Our starting design is a 63-residue minibinder that lays a helix and a three-stranded sheet against bacterial peptide deformylase. The structures are models, and every effect on binding we discuss comes from a computed assessment of the interface, with no experiment behind it.

Here is the target: MKTTHDILKLGDPKLYQTCEPVLQSELPQVPEWTKQLHEAMEDIRRVYGFGRGIAAPQLGIMKRMFYLNLDRPYVVINPELKNLSSEKFELWDDCMSFPNLFVKVERHQSLTLEYRDENWEKQSWQVDGAISELIQHEYDHLDGVLCTMRAMDEKSFRWRV

And here is the starting binder: MMSLVDEIIEELEEMAELSEESGSGAFSAKVRRDRSDGSDSAEVELTFRKLDGKPITTTQIVR

Predicted starting complex, target first:
Amino acid sequence: MKTTHDILKLGDPKLYQTCEPVLQSELPQVPEWTKQLHEAMEDIRRVYGFGRGIAAPQLGIMKRMFYLNLDRPYVVINPELKNLSSEKFELWDDCMSFPNLFVKVERHQSLTLEYRDENWEKQSWQVDGAISELIQHEYDHLDGVLCTMRAMDEKSFRWRV
Amino acid sequence: MMSLVDEIIEELEEMAELSEESGSGAFSAKVRRDRSDGSDSAEVELTFRKLDGKPITTTQIVR
């Protein structure tokens, strides 16, 4: 059972590494990785009251995969971001790897997410607004990028109260 | 029982220790805590590494 204690914290060297693609031959392992990501997210929700996404490297699974819990669960394998809008917006971003800190960042208003689902089937999903931000946040984790690296200025940090 | 200030400082110290031990330079924190008048607060100076490798520093009060 994965808990908040299994989530790697800011400063952990694995959070700054580029993840490897999931191979089709690894598809049998995806259900276990998904279970662990789901368990960690549910525990963050229990403890902190937030959590719509978690990237595999946050549990030390150094694969290009993330998990979203929105209208339903989404298993997102080998994502690619396409059609990034020129329009951007600012928002206060949060992260399970530093759950008491919010960071103001700028994100693309819309994009197309292309990915393999848990059945290795190709999917294409046009998203905007909050879902666009969430996907960019989780995608960044796969390249070792935390939202603290995208902070707009020294006033772009505040505590969760 | 651990206060919110205690929890935040422990989290900051853990993250700073991880960054120092790895040599990553990702994060550091300087904490000055004050309980002298029966209240509990801390001034924290946080430094993060930006995408371009340059530091960004913010000073916050935790109460």

The binder's helix runs past the target's Leu10, Pro99 and Asn100, while its sheet covers the target's Phe157 and Trp159. Each mutant is made from, and compared with, the best design so far, which we call the baseline.

We begin with L12W, at a helix leucine that rests against the target's Trp159. The model sees essentially no change. Tryptophan keeps that contact, reaches the target's Leu10, Phe98 and Leu101, and hydrogen-bonds to the Pro99 backbone. However, the binder's Glu11 loses its hydrogen bond to the target's Asn100, so gains and losses may cancel.

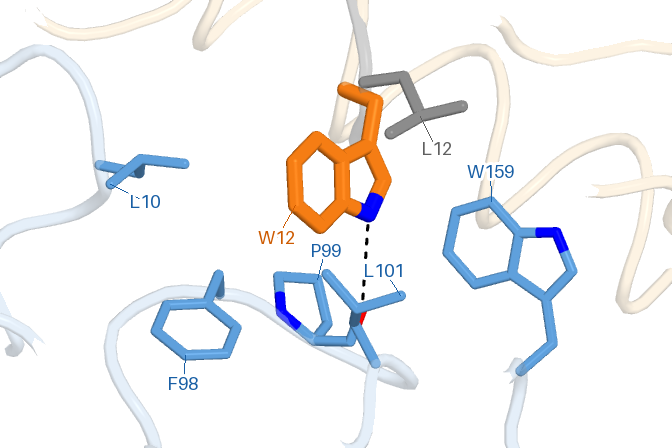
L12W beside the target's Leu10, Phe98, Pro99, Leu101 and Trp159, with the old side chain gray, the new one orange and the target's residues blue. Each close-up shows one of several predicted models, with close polar atoms joined by dashes; only those that persist from model to model count as bonds in the text.

L51I alters a loop leucine that touches the target's Val145 and Met149 and shares a backbone hydrogen bond with the latter. Predicted binding holds steady. Isoleucine gives up the packing against Met149 but keeps the Val145 contact and the backbone bond, which may be what matters here.

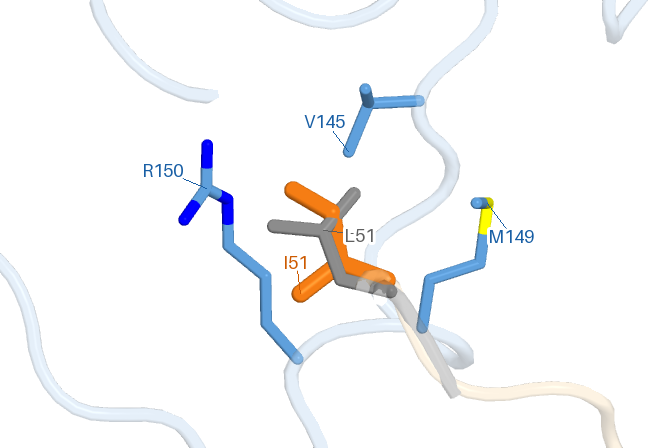
L51I with the target's Val145, Met149 and Arg150.

Back on the helix, M15Y replaces a methionine lying against the target's Leu10. The result is a predicted gain. Tyrosine contacts the target's Lys9 and Phe98 as well as Leu10, and its broad ring probably covers this largely nonpolar patch more fully. A few contacts elsewhere lapse, but Tyr15 joins the baseline.

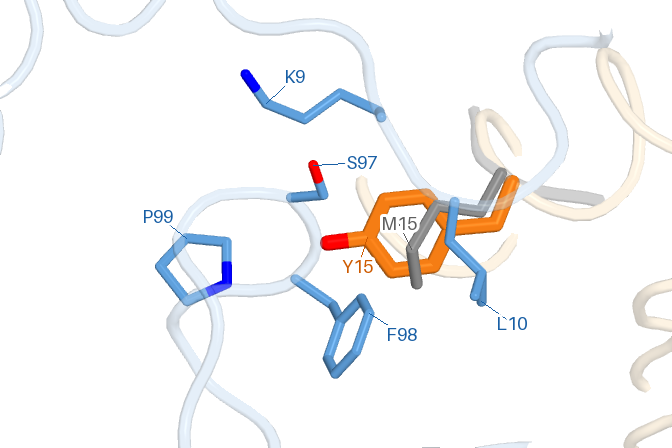
M15Y with the target's Lys9, Leu10, Phe98 and Pro99.

A turn further along, L18I edits a leucine that now meets the target's Lys9, Gly11 and Asp12. Expected affinity is about the same. Isoleucine lets go of Lys9, while the binder's Ser24 finds a hydrogen bond to the target's Gly11 backbone. The exact shape at position 18 seems to matter little.

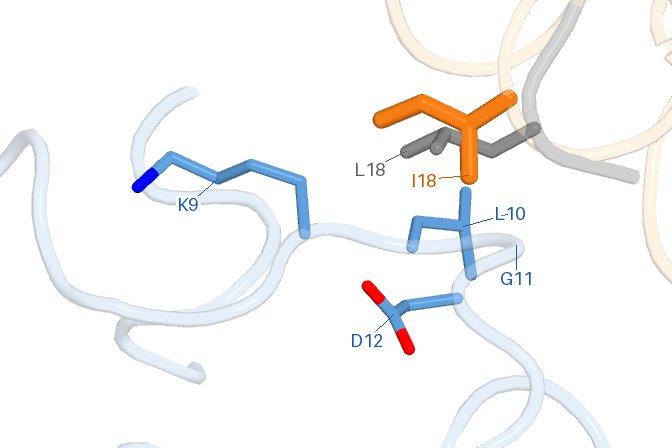
L18I with the target's Lys9, Leu10, Gly11 and Asp12.

E10A trims a helix glutamate that has no lasting contact with the target. The modelled interface is no better or worse. Alanine is also out of reach, so this charge appears dispensable.

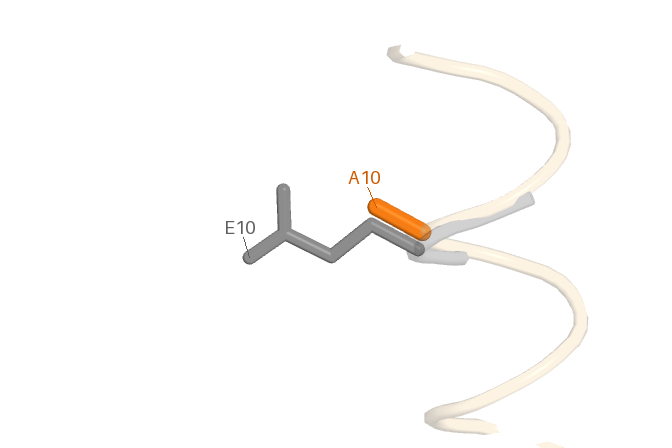
E10A, with no target residue near enough to draw.

In the second strand, R49K swaps an arginine that only grazes the target's Tyr16, Thr148 and Met149. This mutant is predicted to bind much as before. Lysine keeps the positive charge and just brushes Met149, and there was probably little to lose.

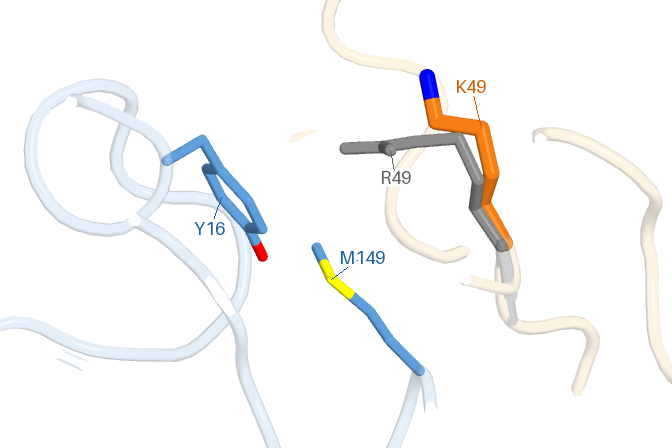
R49K with the target's Tyr16 and Met149.

I8K puts a charge in place of a helix isoleucine that leans on the target's Trp159. The prediction hardly moves. Lysine trades that packing for a hydrogen bond to the backbone of the target's Arg160, perhaps an even exchange.

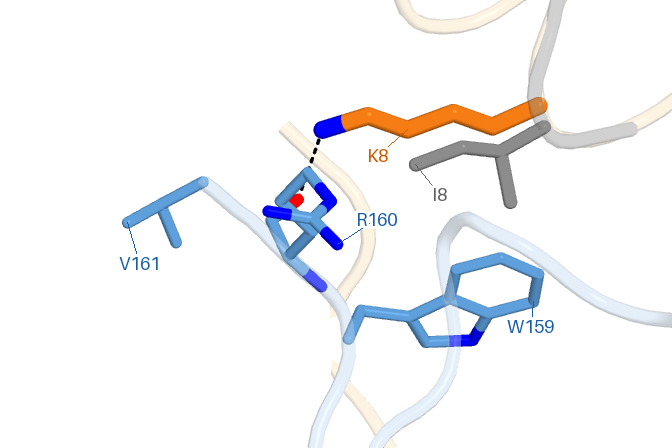
I8K with the target's Trp159, Arg160 and Val161.

L46Y enlarges a second-strand leucine that also touches the target's Trp159. Here the modelled interface deteriorates, and we keep leucine. Tyrosine reaches the target's Leu101 and Phe157 and both touches and hydrogen-bonds to Trp159, so the contacts alone don't explain the loss. Possibly the larger, polar-tipped ring fits awkwardly among these hydrophobic groups.

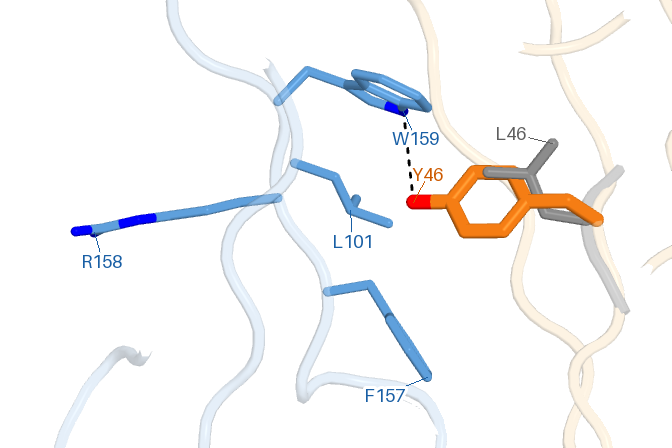
L46Y with the target's Leu101, Phe157, Arg158 and Trp159.

With E7L, we change a helix glutamate that stands clear of the target. No real effect on affinity is expected. Leucine finds no partner either, and a hydrophobic group presumably earns nothing unless it has something to cover.

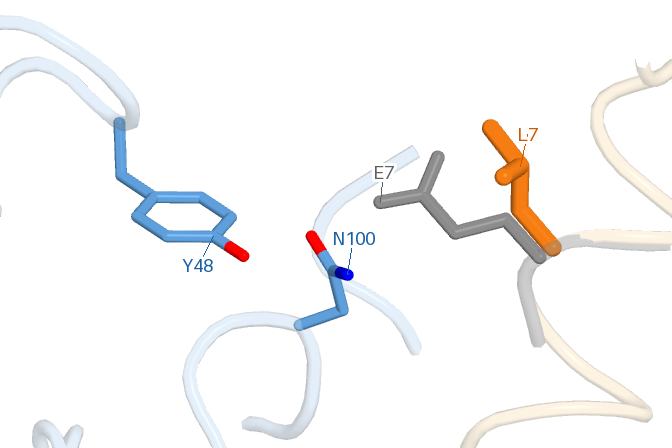
E7L with the target's Tyr48 and Asn100.

E11L makes the same substitution at the glutamate that hydrogen-bonds to the target's Asn100. By the model, this mutant is less likely to bind, so glutamate stays. Leucine cannot form that bond and only skims Asn100. The site seems to favor a polar partner, although L12W lost the same bond without net cost, perhaps because it added other contacts.

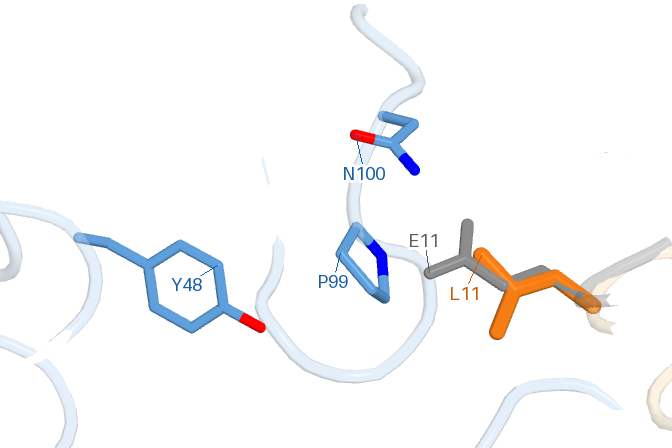
E11L with the target's Tyr48, Pro99 and Asn100.

In the loop after the helix, S24P replaces a serine in faint contact with the target's Gly11. Predicted binding stays level. Proline sits away from the target, while the binder's Ser22 leaves the target's Pro13 for Tyr16 and a hydrogen bond to the Gly11 backbone. This edge appears to accept either arrangement.

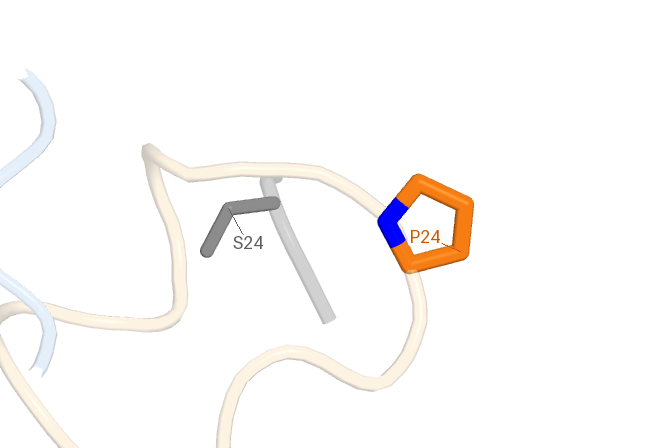
S24P, with the old binder laid onto the new pose and no target residue near enough to draw.

A29V adds bulk to a first-strand alanine that lies outside the interface. The model finds little to choose between them. Valine doesn't engage the target either, which likely explains the indifference.

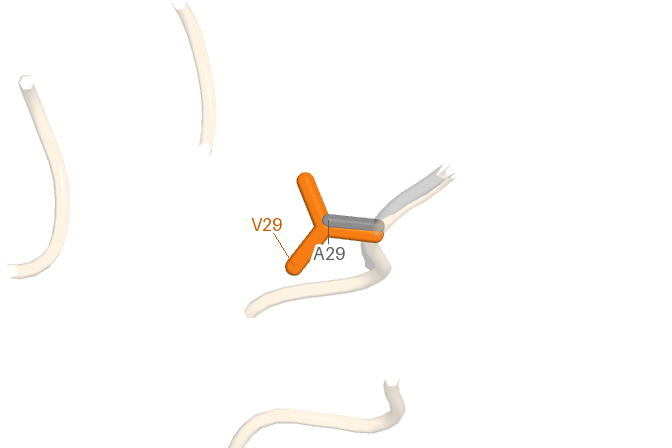
A29V, with no target residue in drawing range.

E14H changes a helix glutamate that lightly brushes the target's Lys9. Again we expect similar affinity. Histidine settles against Lys9, and the binder's Glu7 hydrogen-bonds to the target's Asn100. Losing a negative charge near the lysine may offset these additions.

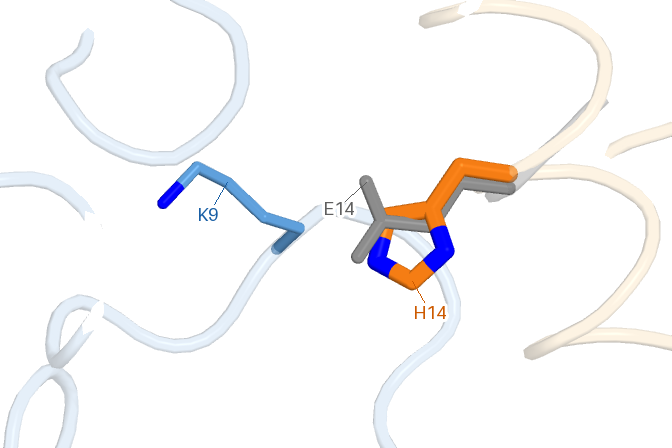
E14H with the target's Lys9.

In the third strand, Q60L replaces a glutamine that hydrogen-bonds to the backbone of the target's Phe157. This mutant is predicted to bind better. Leucine gives up the bond and nestles against the target's Phe157, Arg158 and Trp159. Nearby, the binder's Val44 gains contact with Trp159 as Leu46 loses it, and the binder's Leu4 and Ile8 meet the target's Val161 and Asn100, respectively. Covering aromatic surface is probably worth more here than the hydrogen bond, and we carry Leu60 forward with Tyr15.

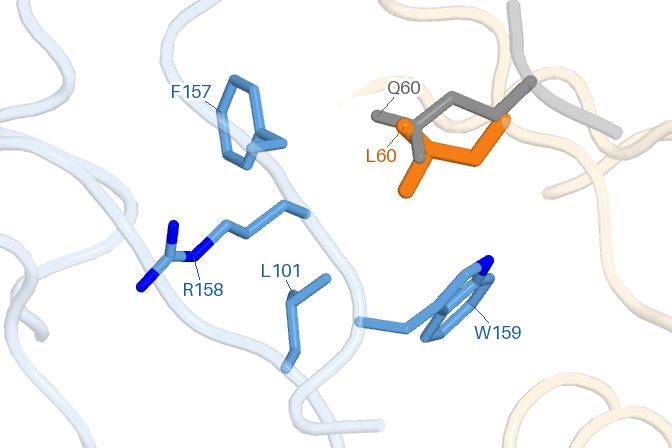
Q60L with the target's Leu101, Phe157, Arg158 and Trp159.

L12N returns us to the helix leucine resting on the target's Trp159. This time we get a large predicted loss, and the baseline stands. Asparagine makes no stable contact, the binder moves on the target, and its Leu4 and Ile8 lose their contacts too. Since tryptophan was tolerated, position 12 seems to need hydrophobic bulk to seat the helix.

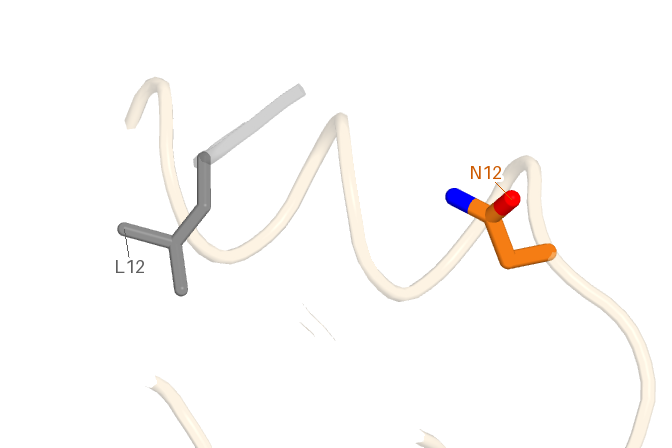
L12N, with the old binder superposed on the new pose and no target residue close enough to show.

L18K changes the helix leucine lying along the target's Lys9, Gly11 and Asp12. The modelled interface comes out about even. Lysine touches only Gly11 and makes no salt bridge to Asp12. Taken with L18I, this suggests a forgiving position.

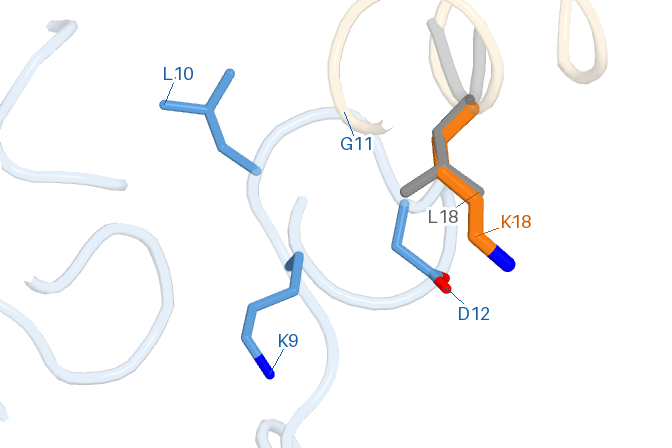
L18K with the target's Lys9, Leu10, Gly11 and Asp12.

The best design overall therefore carries M15Y and Q60L. It is predicted to bind far better than the start, and the model is confident of its interface.

Its sequence is: MMSLVDEIIEELEEYAELSEESGSGAFSAKVRRDRSDGSDSAEVELTFRKLDGKPITTTLIVR

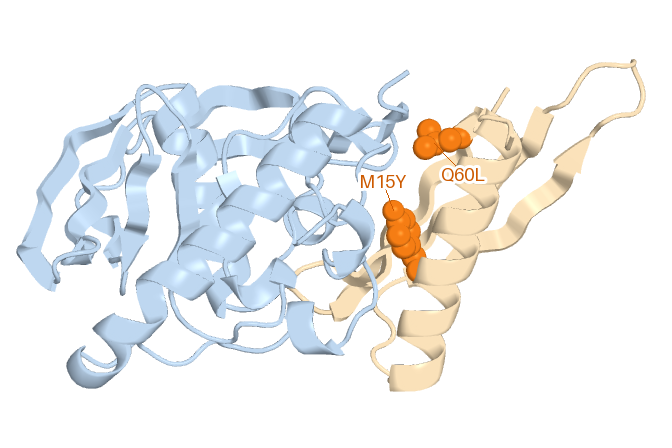
The final complex, with the target pale blue, the binder pale orange and the side chains changed by M15Y and Q60L as orange spheres.

So what does this target want? The predictions favor hydrophobic cover for its Phe157 and Trp159, with leucine at binder position 60 and a substantial nonpolar side chain at 12. They also favor tyrosine at binder position 15, over the target's Lys9, Leu10 and Phe98, and glutamate at 11 as a polar partner for its Asn100. The binder's Phe48 sits among the target's Leu10, Leu101, Thr148 and Phe157, and its Lys50, Leu51, Thr58 and Ile61 add hydrogen bonds along the target's stretch from Met149 to Trp159. These look supportive, though among them only position 51 was varied.

The predictions argue against a small polar residue at binder position 12, leucine at 11 and tyrosine at 46, while edits at the rim or away from the interface change little. Extra contacts alone do not ensure a predicted gain: both gains here come from a side chain that appears to suit a nonpolar patch already within its reach.